# Recognition of Prefoldin Subunit Beta by a Nanobody

The surface covered by this nanobody lay mainly along the helices of prefoldin subunit beta from Methanosphaera. It comprised a hydrophobic patch of methionine, leucine and isoleucine, bordered by charged and polar side chains, with short strands to one side. All structures and binding outcomes described here were computed predictions, and none was measured in an experiment.

Target sequence: MPQNIQEQLNQFQQVQQQAQSIAMQKQTLTLQINESKKALDELSKTADDQDVYKTAGPLLIKTTKTDSEADLKDSIEMLEIRQKTIEKQEKRITGKLEELQKNLQEAMSQMKQ

Starting nanobody: EVQLQESGGGLVQAGGSLRLSCAASGRTSGLYMMGWFRQAPGKEREFVAEIYLGNGNTYYADSVKGRFTISRDNAKNTVYLQMNSLKPEDTAVYYCAARASGPVPTGYWGQGTQVTVSS

Predicted complex (target, then binder):
Amino acid sequence: MPQNIQEQLNQFQQVQQQAQSIAMQKQTLTLQINESKKALDELSKTADDQDVYKTAGPLLIKTTKTDSEADLKDSIEMLEIRQKTIEKQEKRITGKLEELQKNLQEAMSQMKQ
Amino acid sequence: EVQLQESGGGLVQAGGSLRLSCAASGRTSGLYMMGWFRQAPGKEREFVAEIYLGNGNTYYADSVKGRFTISRDNAKNTVYLQMNSLKPEDTAVYYCAARASGPVPTGYWGQGTQVTVSS
Repeated sequence: MPQNIQEQLNQFQQVQQQAQSIAMQKQTLTLQINESKKALDELSKTADDQDVYKTAGPLLIKTTKTDSEADLKDSIEMLEIRQKTIEKQEKRITGKLEELQKNLQEAMSQMKQ
Repeated sequence: EVQLQESGGGLVQAGGSLRLSCAASGRTSGLYMMGWFRQAPGKEREFVAEIYLGNGNTYYADSVKGRFTISRDNAKNTVYLQMNSLKPEDTAVYYCAARASGPVPTGYWGQGTQVTVSS
């Protein structure tokens, strides 16, 4: 395999691995945001003085509705900010993959000639 | 529950370096991620860097990649942000962040430390 083609293939594979990592991160963030929003919605239906519990490893720890709402809102804010960054990175990496794929296809076509 | 204390902010000239620290205290056993966000005047808070405490994987915003390095001291529940080749655009309040594991992840913010980069 010509040296230039091997270098392009290596670069494509590296970028492809980055794209897979970004996709997994995005999926995880989406799930976490959805679960946090569901929890916040359920908490909004709970009486202000009703017992609320959170997990701490294998334990359940008593907490309050007010503290839980604040924690969930902070978590959602953090996750949504992180998601904005991952979406920008996904757009950039997808564009880079398309460019490298075209370059590789052109190089392989020239070899057939 | 979990308290985050930042330190290391200050005034620095463009091209200079600063190292931020964030110490976590309280119920820290469930933390799986610590990181840094920043907010410049008149702008929304944005992601900078994070480190996963289990496997050590790090992730960066594109605007800081290659210039900033996040690291940790496992013995002290402390993370660091080494900021090199600073630009005026890096001027912001830098917030430490942490996430705890669970069915619903819990997020924590620090109080922030000011970084000002003069031209």

Residues are numbered sequentially along each chain, without an antibody numbering scheme, and belong to the binder unless labelled as the target's.

In the starting model, framework residues F37, R45 and W109, with A97 and R99 of the third binding loop (CDR3), covered target M78, L79 and I81. Nearby, E44, E50 and D62 formed salt bridges with target K84, R82 and R92, respectively. Each candidate was made from, and compared with, the best design so far, called the reference.

## 1. P105Y/G107H

In CDR3, P105 rested against target Q32 and made a backbone hydrogen bond to target S75, while G107 grazed target D71, D74, S75 and M78. If tested, P105Y/G107H was expected to come out far behind the reference. No reliable binding pose emerged. The loop may have needed proline's rigidity, glycine's small size, or both.

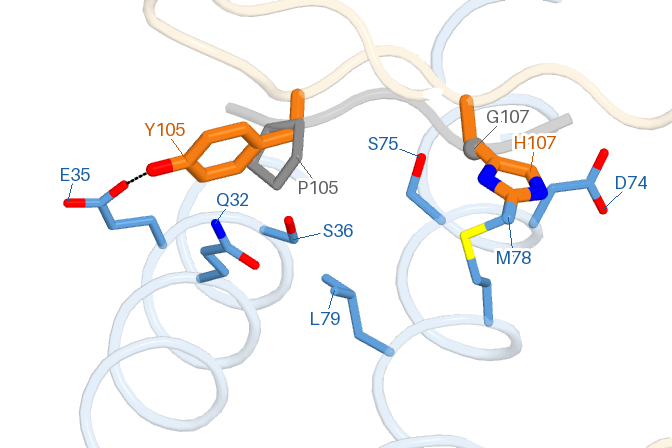
P105Y/G107H near target Q32, S75 and M78, with old side chains in gray, new ones in orange and target residues in blue. Throughout, dashed lines are the polar contacts of just the one model drawn; the discussion ignores those that don't recur across predictions.

## 2. A100G/T106R

Within CDR3, A100 had no persistent target contact, and T106 lay against target D71. Predicted binding improved after A100G/T106R, and this candidate became the reference.

R106 formed a salt bridge with target D71 and packed against both it and the like-charged target K54. G100 made no steady contact, but the G102 backbone gained a hydrogen bond to target Q32 as Y32 lost its own. The new charge pair was a plausible source of the gain, although glycine may also have helped the loop settle.

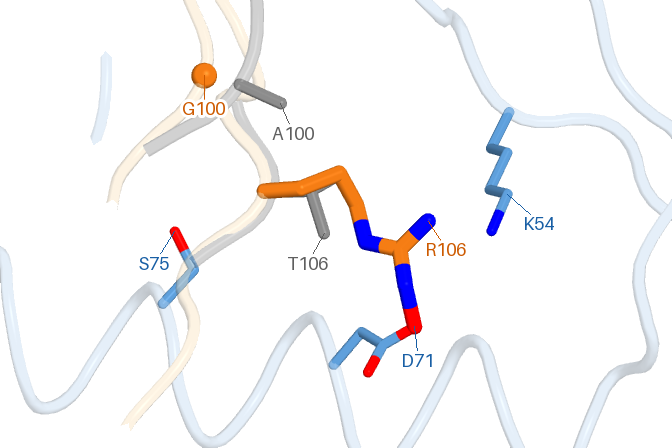
A100G/T106R with target K54, D71 and S75.

## 3. Y52R/A98R

Y52 in CDR2 had no lasting contact with the target, and A98 in CDR3 only brushed target M78. The binder carrying Y52R/A98R was predicted to outperform the reference, and both substitutions were carried forward.

Neither arginine added contacts of its own. Elsewhere, hydrogen bonds appeared from D62 to target Q89 and from the S101 backbone to target Q32, while E1 lost its salt bridge with target K54. Any benefit seemed indirect, and the contacts did not clearly explain it.

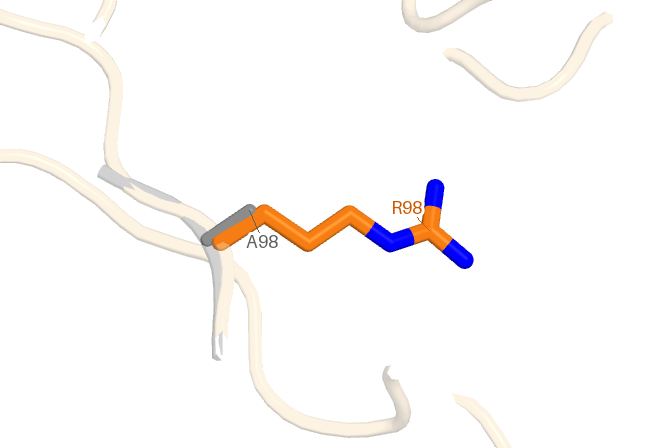
A98R, with no target residue close enough to be drawn.

## 4. R99L/G102L

R99 lay across target M78 and L79, close to the like charge of target R82, and the G102 backbone bonded to target Q32. The R99L/G102L variant was modelled as engaging the target far less strongly than the reference did. It could not be placed with confidence. Leucine seemed chemically suited to the hydrophobic patch, so the difficulty may have been the shape of the loop in this sequence context.

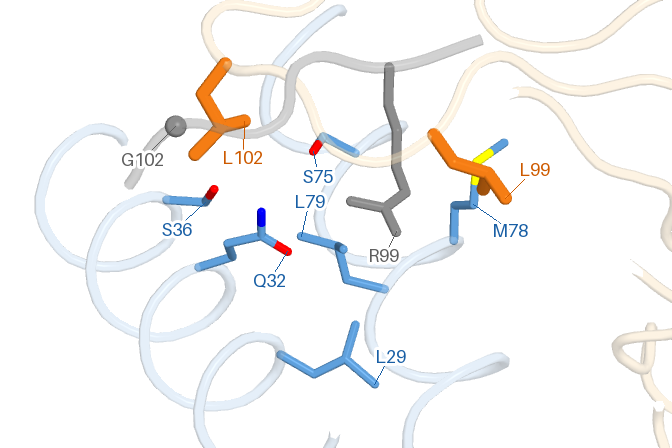
R99L/G102L with target Q32, S75, M78 and L79.

## 5. S101G/Y108L

In CDR3, S101 bonded through its backbone to target Q32, and Y108 leaned on target D71. Modelling suggested that, upon S101G/Y108L, the binder retained about the same affinity, and the reference stayed unchanged.

G101 kept the hydrogen bond, which required no side chain, while L108 only skimmed target D74 and M78. Neither original side chain appeared essential in this setting.

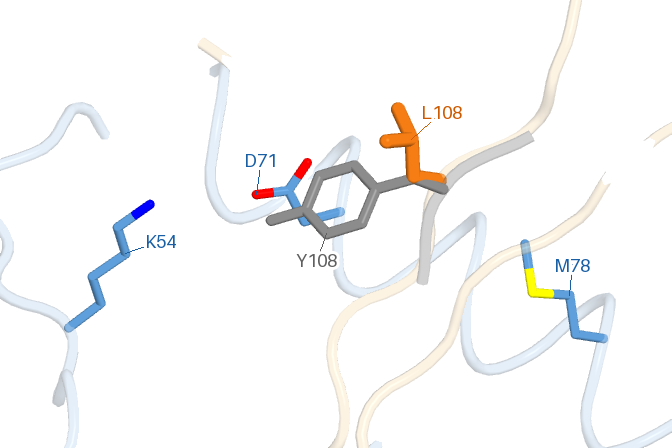
Y108L with target K54, D71 and M78.

## 6. G100H/G102L

G100 lightly touched target Q32, the hydrogen-bond partner of the G102 backbone. The G100H/G102L substitutions were predicted to compromise affinity severely. No dependable complex was obtained. Glycine permits backbone angles that other residues disfavor, so replacing two at once may have strained this loop.

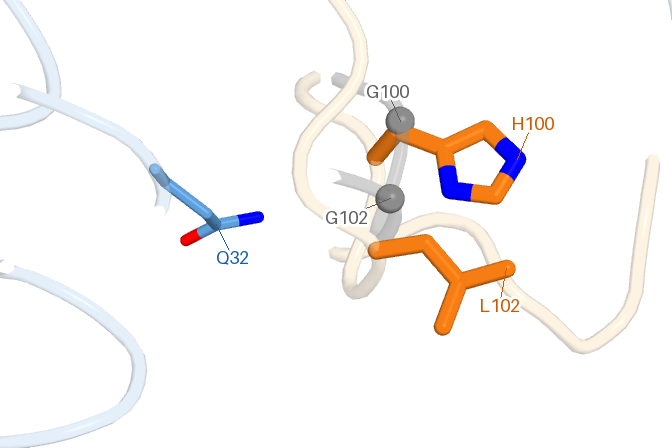
G100H/G102L beside target Q32.

## 7. G30N/G107L

G30 in CDR1 made marginal contact with target G57, and G107 sat just against the target helix bearing D74, S75 and M78. In a test, G30N/G107L would be expected to fall far behind the reference. The model found no convincing pose. Leucine at 107 probably crowded the helix, as histidine may have done earlier, although an effect of G30N could not be excluded.

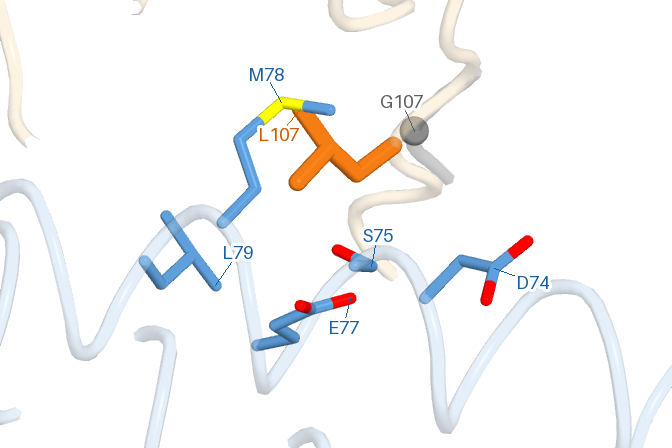
G107L laid onto the reference pose, with target D74, S75, E77, M78 and L79.

## 8. E50Q/G107A

E50 in CDR2 formed a salt bridge with target R82, while G107 lay close to target S75 and M78. Computed binding deteriorated sharply after E50Q/G107A. The binder had no well-defined position. Glutamine removed the charge that complemented the arginine, and even a methyl group may have been too much at 107. Either could have accounted for the loss.

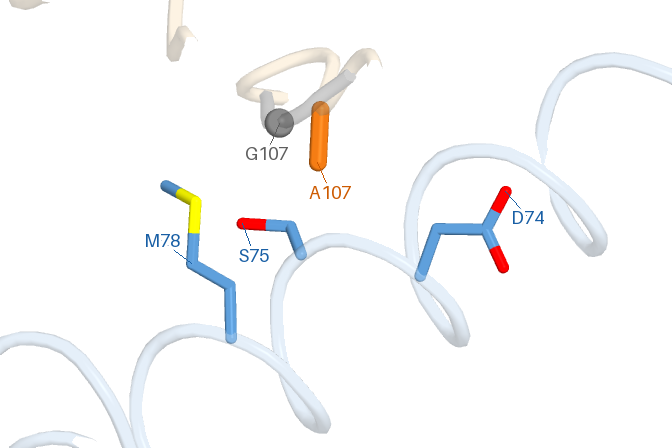
G107A with target D74, S75 and M78.

## 9. R98A/R99L/R106T

R98 grazed target M78, and R99 covered target M78 and L79. R106 lay along target K54, S68, D71 and L72, forming a salt bridge with the aspartate. Carrying R98A/R99L/R106T, the binder was predicted to underperform the reference.

A98 still brushed target M78 and L99 packed against it, but T106 kept only a faint contact with target S75. Hydrogen bonds to target Q32, E77 and Q89 also disappeared. Losing the reach and charge of R106 was a likely cause, though it was not isolated.

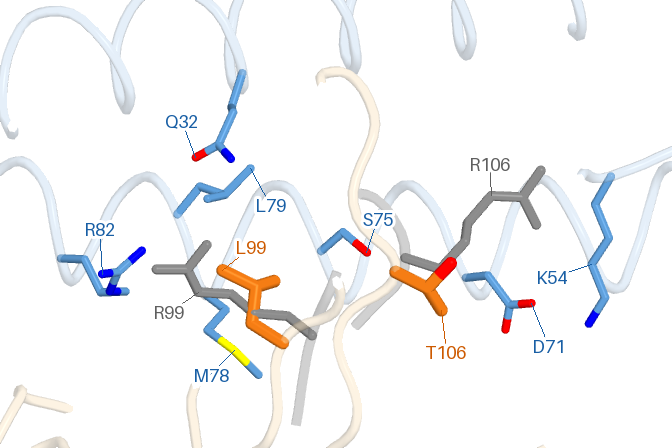
R99L/R106T with target K54, D71, M78, L79 and R82.

## 10. S29G/R106Y

S29 in CDR1 scarcely reached target A56 and G57, whereas R106 paired with target D71 and packed among its neighbors. The S29G/R106Y variant was predicted to engage the target much less strongly than the reference did. No trustworthy pose resulted. If position 106 was responsible, a bulky neutral ring could not stand in for a flexible, positively charged chain.

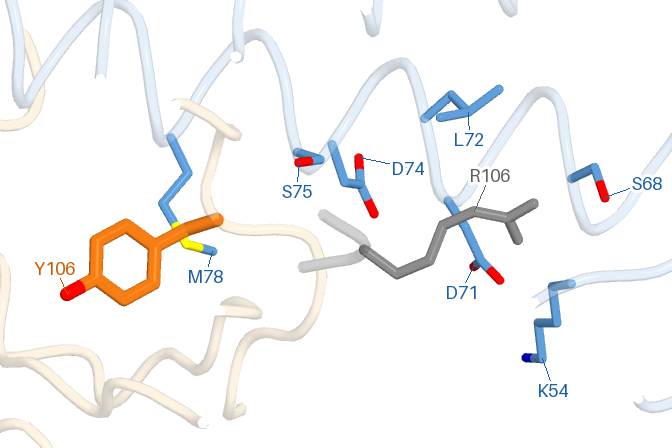
R106Y laid onto the reference pose, with target K54, S68, D71 and L72.

## 11. R106T/G107A

R106 held the site around target D71, and the adjacent G107 skimmed the same helix. Modelling suggested that, upon R106T/G107A, the binder lost much of its affinity. Its placement became uncertain. The pair removed a salt-bridging side chain and added bulk close to the helix, and both may have mattered.

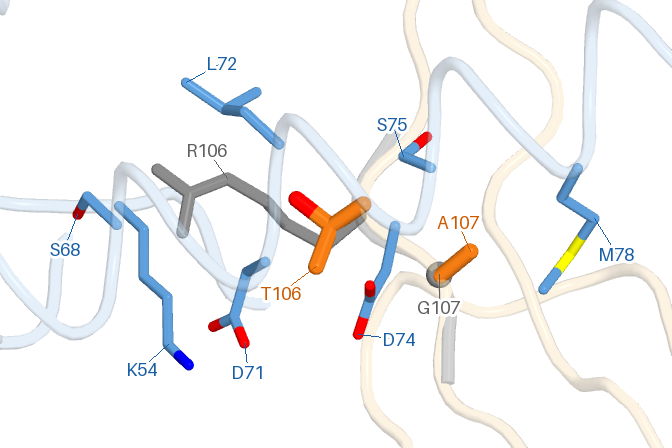
R106T/G107A laid onto the reference pose, with target K54, D71, S75 and M78.

## 12. G102N/P103M

The G102 backbone bonded to target Q32, and P103 made glancing contact with target L31, Q32, E35 and S36. The G102N/P103M substitutions greatly compromised predicted affinity. No credible binding arrangement was found. Adjacent glycine and proline residues often shape a turn, which the replacements may have disturbed.

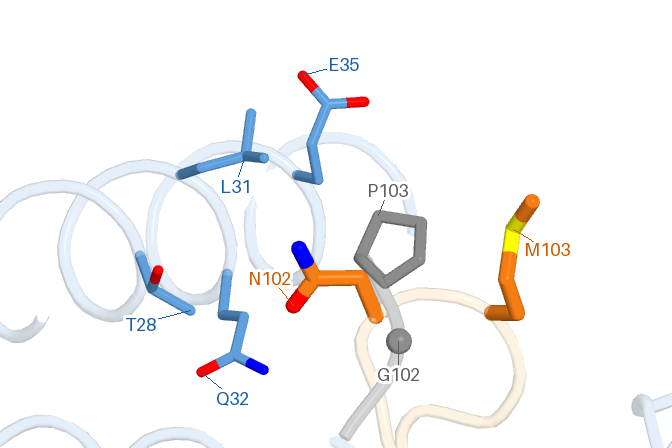
G102N/P103M laid onto the reference pose, with target T28, L31, Q32 and E35.

## 13. G30A/E50A

G30 lay at the edge of contact with target G57, and E50 paired with target R82. If tested, G30A/E50A was expected to trail the reference by a wide margin. The complex could not be modelled reliably. This second loss on removing E50 pointed to its salt bridge, although changes at G30 had now also accompanied two losses.

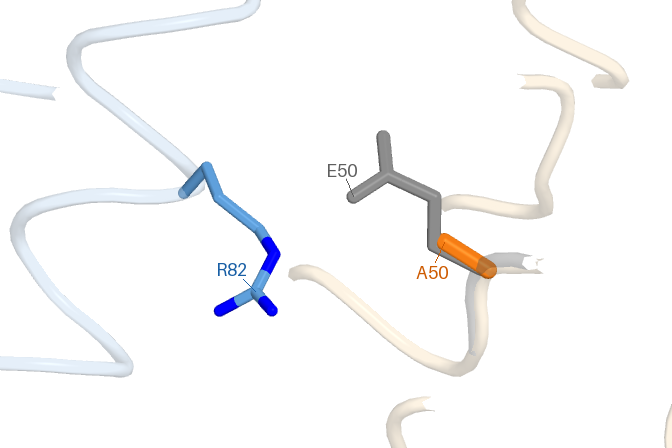
E50A laid onto the reference pose, with target R82.

## 14. R98A/R99L/G102L

R98 only brushed target M78, R99 covered target M78 and L79 near the positive target R82, and the G102 backbone bonded to target Q32. Predicted binding improved after R98A/R99L/G102L, and this candidate became the reference.

L99 packed against target S75, M78 and L79, covering the patch without a repelling charge. The backbones of S101 and L102 now bonded to target T55, in a strand, and Y32 regained its hydrogen bond to target Q32.

Candidate 4 differed only in having arginine at 98, so the return to alanine was what allowed the two leucines to succeed. Since neither residue at 98 had much target contact, the smaller one probably gave the loop room to rearrange.

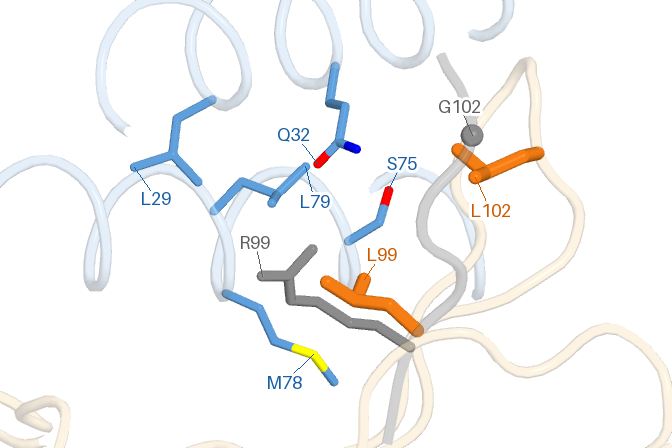
R99L/G102L with target L29, Q32, S75, M78 and L79.

## 15. G30S/R106T

G30 still grazed target G57. R106 packed along target K54, S68, D71 and L72, now with a hydrogen bond to the serine in place of its salt bridge. The binder carrying G30S/R106T was predicted to underperform the reference by a large margin.

S30 had no steady contact, and T106 reached only target D71. Contacts from L99 to target L79, S101 to target T55 and P105 to target S36 were lost. The long arginine may have braced the whole loop, though G30S could have contributed.

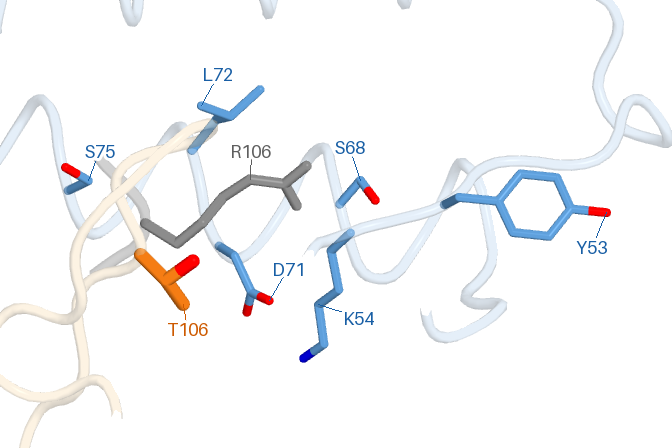
R106T with target K54, S68, D71 and L72.

## 16. Y32L/Y108W

Y32 in CDR1 packed against target Q32 and hydrogen-bonded to it, while Y108 bonded to target K54 and rested on target D71. In the model, the Y32L/Y108W variant engaged the target far less strongly than the reference did.

L32 made no lasting contact. W108 stayed against target D71 but lacked the hydrogen bond, and CDR3 lost bonds to target T55 and S36. The earlier tolerance of Y108L hinted that Y32 mattered more, but that result came from a different loop arrangement.

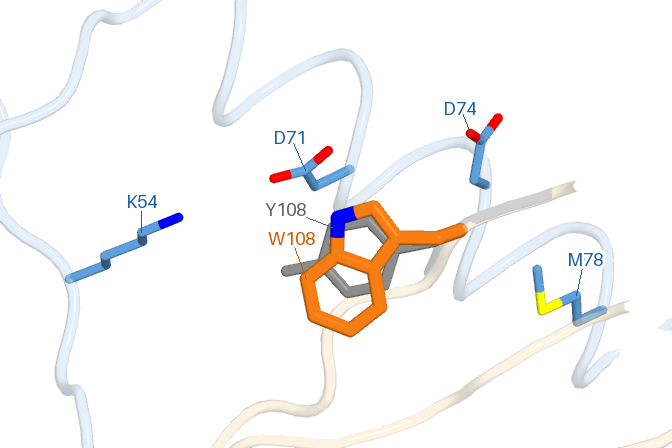
Y108W with target K54, D71, D74 and M78.

## 17. L99A/P105V

L99 covered target S75, M78 and L79. P105 packed against target Q32 and L79, with backbone hydrogen bonds to target S36 and S75. Modelling suggested that, upon L99A/P105V, the binder suffered a large loss of affinity. No secure pose remained. Alanine probably left the patch underfilled, while valine lacked the ring that may have held the backbone in position.

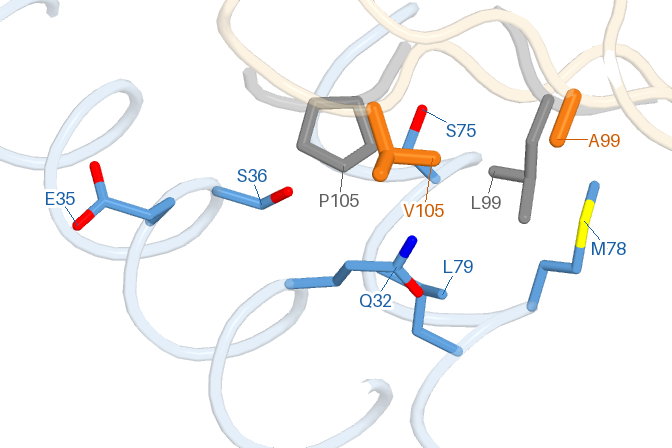
L99A/P105V with target Q32, S36, S75, M78 and L79.

## The resulting design

Candidate 14 was the best overall, with a confidently modelled interface and far better predicted binding than the starting nanobody. It carried Y52R/R99L/A100G/G102L/T106R, position 98 having returned to its original alanine.

Final sequence: EVQLQESGGGLVQAGGSLRLSCAASGRTSGLYMMGWFRQAPGKEREFVAEIRLGNGNTYYADSVKGRFTISRDNAKNTVYLQMNSLKPEDTAVYYCAALGSLPVPRGYWGQGTQVTVSS

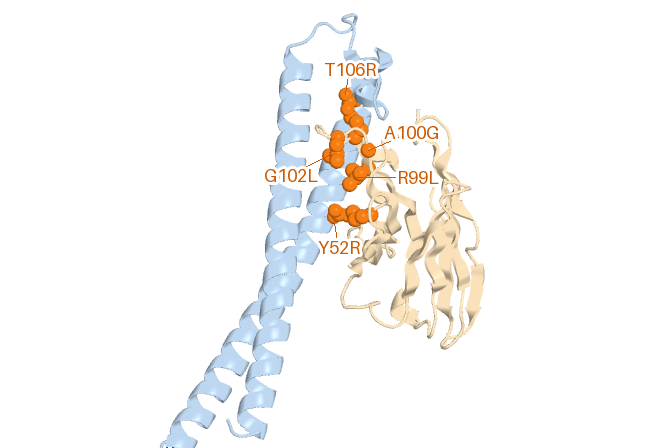
The final complex, with the target in pale blue, the binder in pale orange and side chains that differ from the start as orange spheres.

## What the target wants from a binder

The predictions favored nonpolar cover for target M78, L79 and I81, supplied by F37, A97, L99, P105 and W109. They favored leucines at 99 and 102 when paired with a small alanine at 98, a combination in which the CDR3 backbone reached target T55.

Around this core, the favored design placed a long, positive arginine at 106 against target S68 and D71, and tyrosines at 32 and 108 to hydrogen-bond with target Q32 and K54. Acidic residues at 44, 50 and 62 met target K84, R82 and R92, although only E50 was varied.

The predictions disfavored candidates that added any side chain at G107 or G30, replaced P105 or Y32, neutralized E50, put threonine or tyrosine at 106, or enlarged G102 while R98 was present. Because these substitutions came in groups, most individual assignments remained inferences, and the value of a substitution could depend on a neighbor that hardly touched the target.